# Reshaping a nanobody interface against a PRC-barrel protein

The starting design is a nanobody (VHH) that sits across the strands and adjoining loops of its target, a PRC-barrel domain containing protein from Actinomycetes. All structures and binding effects described here are model predictions, not experimental findings.

Target sequence: MTQQKSATTLNHGALPYPHGTLVMDTVSERTGRLVGVIEERYKSNGKLHKSQAFMVPPGGGLEWDVPLSRIRLVEATS

Starting nanobody: EVQLVESGGGVVQPGGSLRLSCAASGSIDGLYIMYWYRQAAGIERELIATISNSGRTKYVDSVKGRFTISRDNSENTMYLQMNSLRAEDTGLYYCAALIRARGEYGIYWGQGTLVTVSS

Modelled complex:
């Protein structure tokens, strides 16, 4: 059970790379294809609380999310 | 061609319940995170709940404890169980999904289903 005192909104965020780009979570070193970004902002002032990148395994499967700041390109070209 | 179709909207009294469905159809390579949005008259569309294909959920605070998102991956269908409905919940409810089709990823949208909560 999680309670939040500050109200937030969710929105699609801008992707730093096209959908499907191969990226890596720099903490876990897990790779995946970038499929979305969700931003969570405080209603009261619009300040960004969290920005999460969503990935799927390169061959498909269950998706996962990490903070957007943790991902980077696996390859230099796209 | 890929389509998302919502159903289950209607008119209910405050405190009532509705269950919305969103079915994805067409030639789909992958169906990933799915979303429920709502839009009240004169207001921008609001993302209210998400569910990943692994079942991980998120909700905005205004619906937590009252709405439950779920999905049946074998039927490519998402649901929204709405309980303890309030007048403020009135609006057009849209589903959206991140879909891979013909080798490309994209966000697809349904047409919306109307929910009216009034006494």
């Amino acid at each position: 059970m999680t309670q939040q005192k500050s109200a937030t909104t969710l929105n699609h965020g801008a992707l730093p790379y096209p959908h499907g780009t191969l990226v890596m979570d720099t903490v876990s070193e897990r790779t995946g294809r970038l499929v979305g970004v969700i931003e969570e902002r405080y209603k009261s002032n619009g300040k960004l609380h969290k920005s999460q990148a969503f990935m799927v395994p390169p061959g498909g499967g269950l998706e996962w999310d990490v903070p957007l700041s943790r991902i980077r390109l696996v390859e230099a070209t796209s | 061609e890929v389509q998302l179709v919502e159903s289950g909207g209607g008119v209910v009294q405050p405190g009532g319940s509705l269950r919305l469905s969103c079915a994805a159809s067409g030639s789909i390579d992958g169906l990933y995170i799915m979303y429920w949005y709502r839009q009240a008259a004169g207001i921008e569309r609001e993302l209210i709940a998400t569910i990943s294909n692994s079942g991980r959920t998120k909700y905005v605070d205004s619906v937590k404890g009252r709405f439950t998102i779920s999905r049946d991956n074998s039927e490519n269908t998402m649901y929204l169980q709405m309980n303890s409905l309030r007048a403020e919940d009135t609006g057009l409810y849209y589903c959206a999904a991140l879909i891979r089709a013909r080798g490309e990823y994209g966000i697809y949208w349904g047409q919306g289903t109307l929910v009216t909560v009034s006494s």

Numbering is sequential along each chain and follows no antibody scheme. In the binder's CDR1, Y32 rests on target V56, I33 on target F54, and Y35 on target H12 and I38. In CDR2, N53 hydrogen-bonds to the target backbone at G61 and E63, while binder R56 and K58 form salt bridges with target D65. CDR3 sets L98 against target V35 and Y105 against target H19, G20 and V35. Framework residues cover the target strand from T9 to H12.

Each mutant is made from, and compared with, the best design so far, called the incumbent.

## The CDRs across the target's strands

The first mutant combines I33L, Y35M and L98V, for a predicted gain. Binder L33 keeps the contact with target F54 and the backbone hydrogen bond to E63, and now also reaches target I38. Binder M35 gives up I38 but stays on target H12. The smaller V98 still touches target V35, where binder Y32 joins it. A better hydrophobic fit is plausible, though no single swap can take the credit. All three are carried forward.

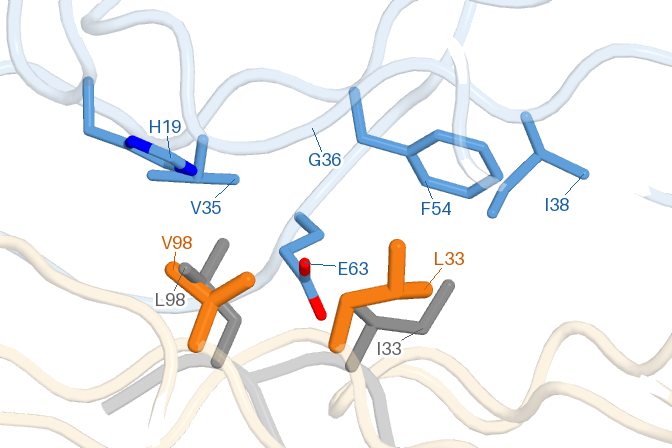
I33L and L98V near target V35, I38 and F54, with old side chains in gray, new ones in orange and target residues in blue. In every panel, a dashed line is a polar contact in that particular model; the text goes by what most predictions agree on, which may be fewer bonds.

Pairing S54R with Y105R gives a large predicted loss. In the incumbent, S54 hydrogen-bonds to the backbone of target E63, and Y105 lies over target H19, G20 and V35. Long, charged arginines may suit neither site, but the mutant cannot be placed reliably, so its contacts are unknown.

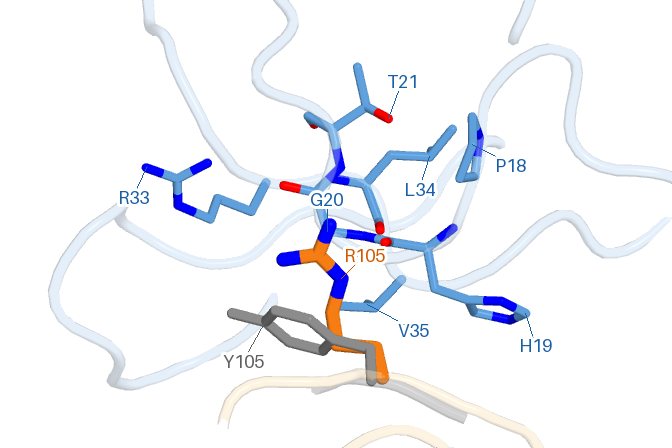
Y105R, overlaid on the incumbent's pose, beside target H19, G20, R33 and V35.

The mutant with Y32L and K58Y is far inferior by the score. Binder Y32 normally touches target V35, V56 and E63. Binder K58 by now leans on target L10 and pairs with E40, close to the like charge of target K50. With no dependable model of the new complex, either swap could be responsible.

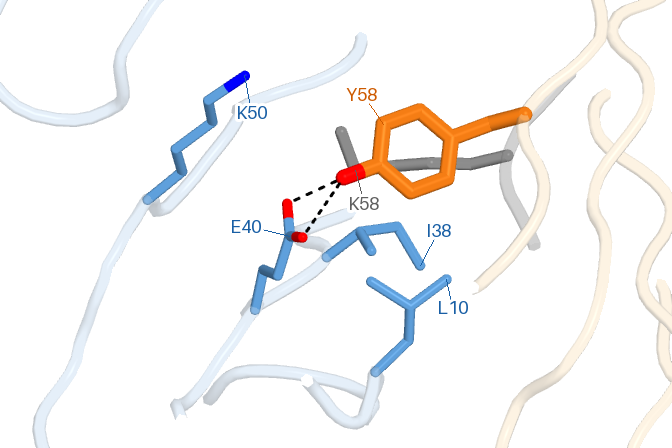
K58Y among target L10, I38, E40 and K50.

L33I, V98L and Y105F together bring a predicted loss. F105 keeps the tyrosine's partners and L98 stays on target V35, but I33 no longer reaches target I38. Elsewhere, binder Y32, S52 and I107 lose touch with target V35, F54 and H12, respectively. Even conservative swaps can apparently loosen the packing around them.

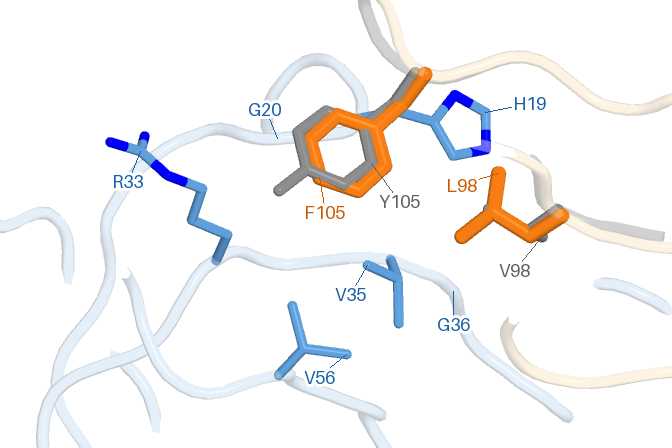
Y105F and V98L with target H19, G20 and V35.

## CDR2 along the target's G61–E63 loop

With S52R and N53S, the design is inferior by the score. Binder R52 gains a salt bridge to target D65 but leaves F54. Binder S53 still bonds to target E63, yet lacks the asparagine's hydrogen bonds to the loop backbone and its packing on target L62. The binder shifts, and its Y32, T50 and S54 lose their respective contacts with target V35, I38 and E63. The new charge pair seems too little to repay the disturbed fit.

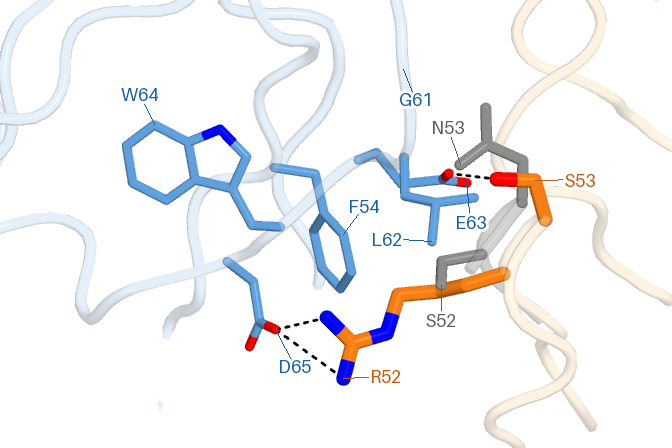
S52R and N53S beside target F54 and the stretch from G61 to D65.

## Around target V35 and the neighboring loop

Combining L33V and Y105K produces a large predicted loss. No trustworthy pose emerges, so only the old contacts offer clues. Valine may be too short to span target I38 and F54 as L33 does, and lysine has no flat ring to lay over target H19 and G20.

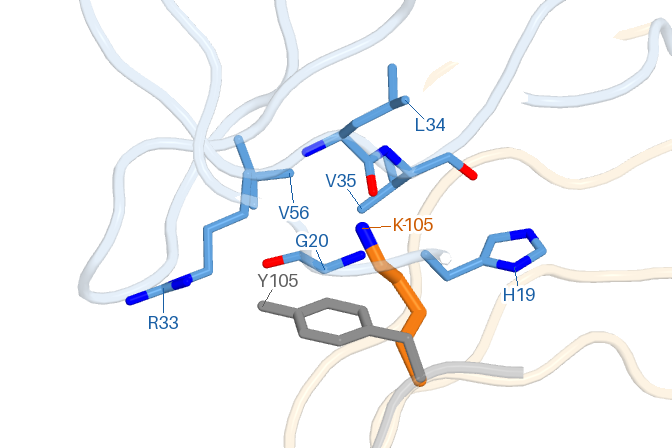
Y105K, overlaid on the incumbent's pose, near target H19, G20 and V35.

Y105R alone is far inferior by the score. Replacing the ring that covers target H19, G20 and V35 is enough to leave the binder's placement uncertain. Glycine has no side chain, so target G20 probably offers a flat surface that suits an aromatic face better than a flexible, charged chain.

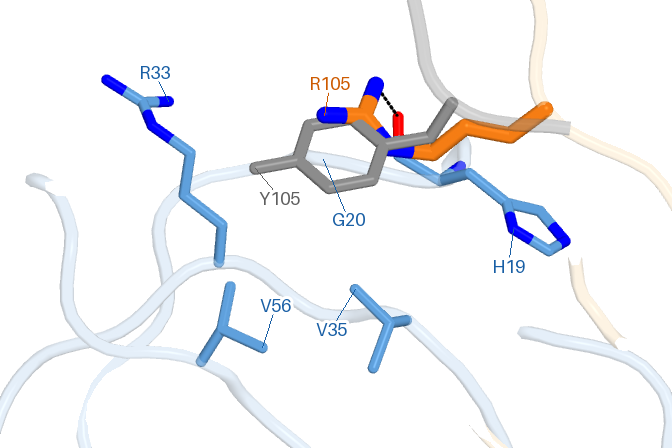
Y105R with target H19, G20, R33 and V35.

Y32P with N53D leads to a large predicted loss, and the complex is too uncertain to inspect. Proline removes the ring that meets target V35, V56 and E63, and it constrains the CDR1 backbone. Aspartate lacks asparagine's side-chain hydrogen-bond donor and would put negative charge near target E63. Either could do harm.

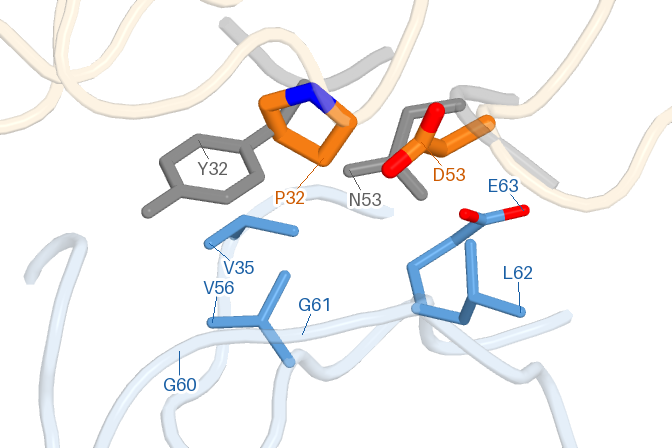
Y32P and N53D near target V35, V56, G61 and E63.

The single swap V98T is superior by the score. Threonine has nearly the shape of valine and keeps the packing on target V35, while adding a hydrogen bond to that residue's backbone. This bond is the likely benefit: even a hydrophobic target residue has polar backbone atoms to offer. T98 joins the incumbent.

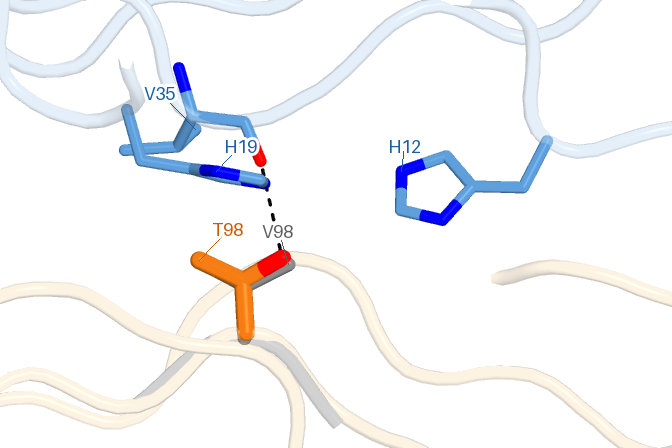
V98T beside target H12, H19 and V35.

A mutant carrying L33I, R56N and T98L shows a large predicted loss. Its contacts cannot be read with confidence, but each swap puts something at risk. Isoleucine at 33 misses target I38 in earlier designs, asparagine cannot keep the salt bridge from R56 to target D65, and leucine has no hydroxyl for the backbone of target V35.

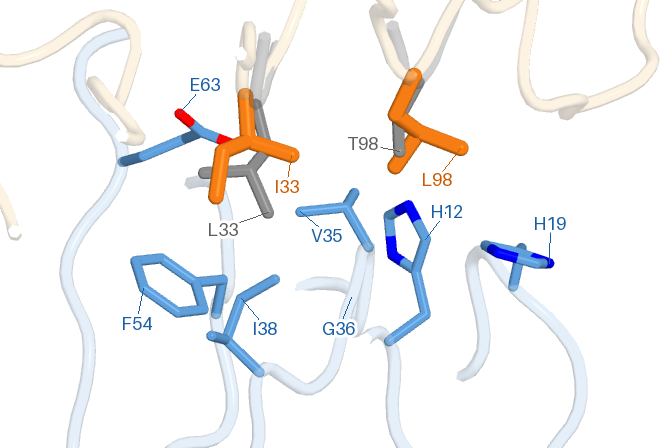
L33I and T98L with target V35, I38 and F54.

S52H plus Y105S is far inferior by the score. Binder S52 fits against target F54 and E63, where histidine may be crowded, and serine at 105 could cover little of the surface around target G20. The pose is unresolved, and the two effects cannot be separated.

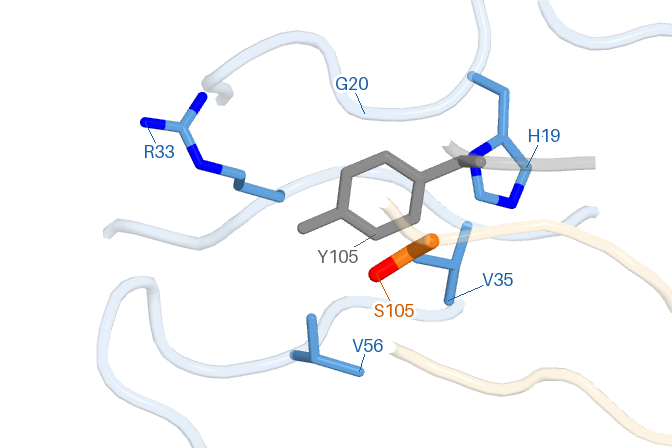
Y105S near target H19, G20, R33 and V35.

## CDR1 and CDR2 around target E63

Swapping in Y32L and N53L yields a large predicted loss. Leucine at 32 offers less surface to target V35 and V56, and at 53 its side chain cannot hydrogen-bond to the backbone of target G61 and E63. Both explanations are inferences, since the mutant has no settled placement.

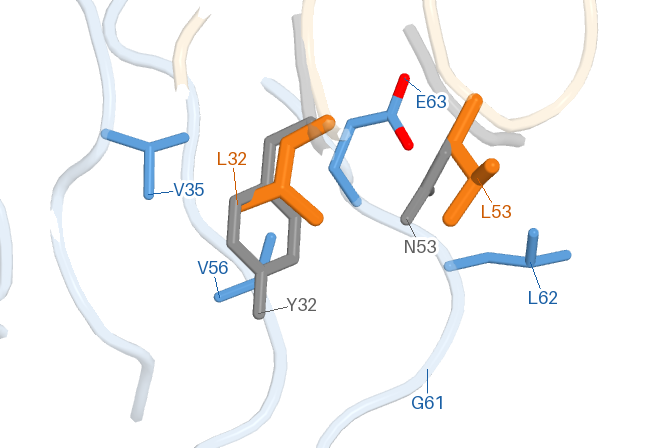
Y32L and N53L beside target V35, V56, G61, L62 and E63.

The Y32W and N53D mutant is far inferior by the score, again without a reliable pose. Keeping an aromatic ring at 32 does not rescue a design with aspartate at 53. Tryptophan may be too bulky beside target V35 and V56, or the charge near target E63 may dominate.

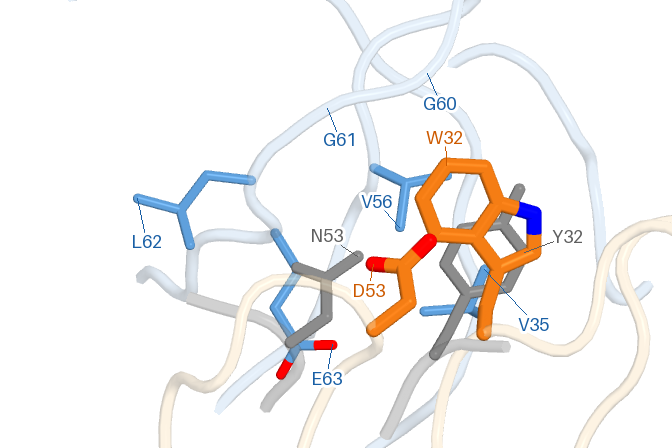
Y32W and N53D with target V35, V56, G61 and E63.

N53L together with K58Y registers a large predicted loss. The swaps remove both the amide that bonds to the target loop and the charge that pairs with target E40. The model cannot say what replaces them, though every mutant that alters N53 has so far fallen behind.

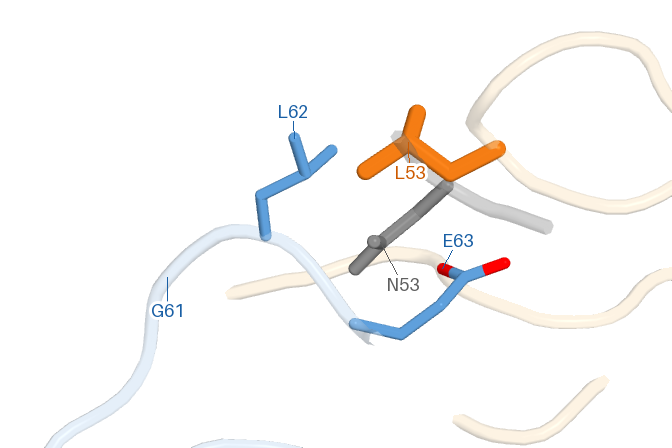
N53L against target G61, L62 and E63.

On its own, Y32I causes a large predicted loss. The tyrosine spans target V35, V56 and E63, and with isoleucine the binder finds no convincing position. Hydrophobicity alone therefore seems insufficient here; the reach and shape of tyrosine probably matter.

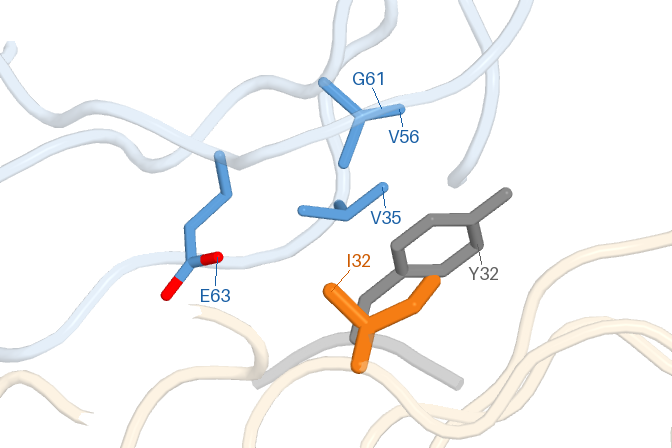
Y32I near target V35, V56, G61 and E63.

## CDR2 facing target D65 and I38

The pair N53L and R56N is far inferior by the score. In the incumbent, N53 holds the target's loop backbone and R56 pairs with target D65. Losing both polar anchors could unseat CDR2, although the modelled complex is too doubtful to confirm it.

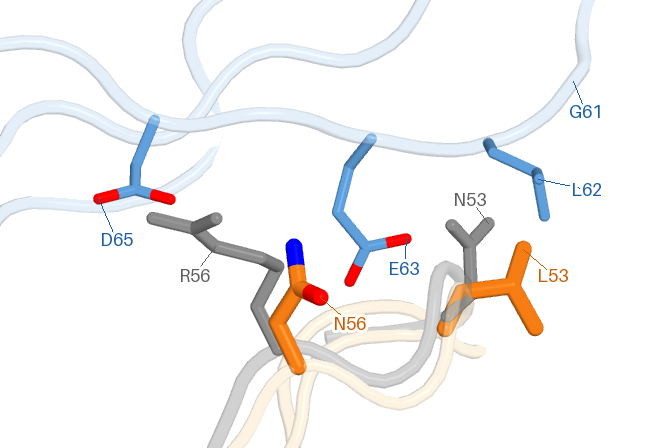
N53L and R56N beside target G61, L62, E63 and D65.

K58F with Y59L delivers a predicted gain. Binder F58 gives up the salt bridge to target E40, removes the like charge near target K50, and nestles among target L10, I38, Q52 and F54. Binder position 59 only grazes target L10 before and after, so F58 is the likelier contributor, though it is not tested alone. Binder L33 adds a contact with target G36, as does R56 with target F54. Meanwhile, binder T98 loses its hydrogen bond and I107 leaves target H12. Both swaps enter the incumbent.

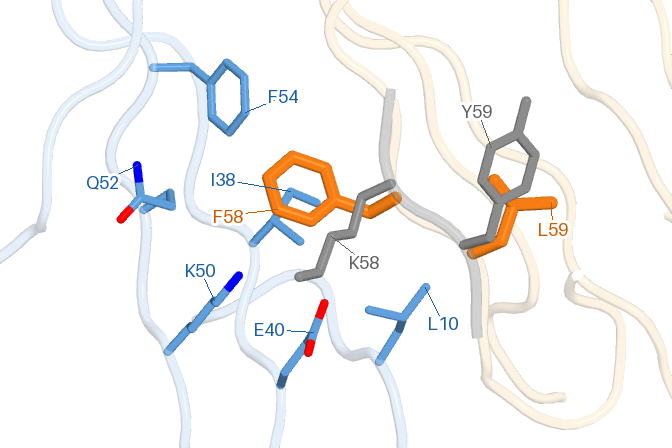
K58F and Y59L among target L10, I38, E40, K50, Q52 and F54.

R56S results in a predicted loss. Serine hydrogen-bonds to target D65, but the salt bridge and the packing on target F54 and D65 disappear. Arginine appears to contribute through both its charge and its length, and the incumbent keeps it.

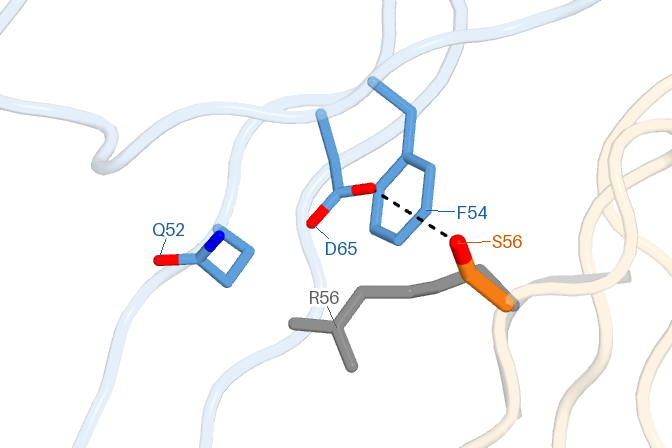
R56S with target Q52, F54 and D65.

## The whole interface

The best design carries I33L, Y35M, K58F, Y59L and L98T relative to the start. It is far superior to the start by the score, and its interface is predicted with moderate confidence.

Final nanobody: EVQLVESGGGVVQPGGSLRLSCAASGSIDGLYLMMWYRQAAGIERELIATISNSGRTFLVDSVKGRFTISRDNSENTMYLQMNSLRAEDTGLYYCAATIRARGEYGIYWGQGTLVTVSS

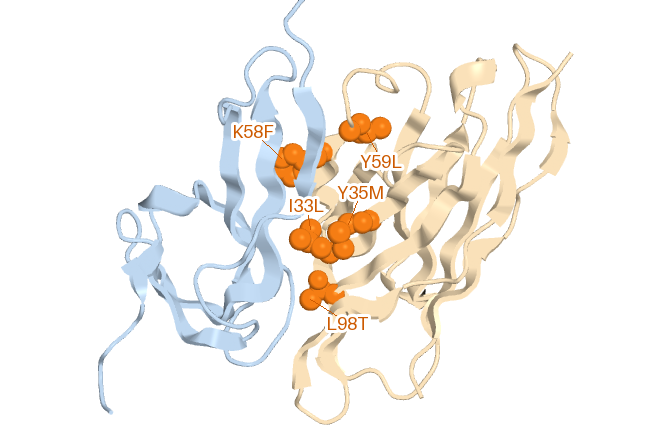
The final complex, with the target in pale blue, the binder in pale orange and side chains that differ from the start as orange spheres.

Against this target, the predictions favor aromatic and hydrophobic packing on the strands, with polar contacts along the neighboring loop. Binder Y32 covers target V35 and V56, and binder Y105 covers target H19, G20 and V35. Leucine at 33 and phenylalanine at 58 suit the patch at target I38 and F54, although both arrive alongside other swaps. At binder position 98, threonine is preferred to valine, even though its hydrogen bond is absent from the final model.

On the polar side, the predictions favor a long, positive arginine at 56 facing target D65. Combined swaps also suggest keeping asparagine at 53 for the backbone of target G61 and E63, flanked by small serines. The clearest swaps to avoid are Y32I, Y105R and R56S, and the wider pattern argues against trading either tyrosine ring for an aliphatic, small or charged side chain.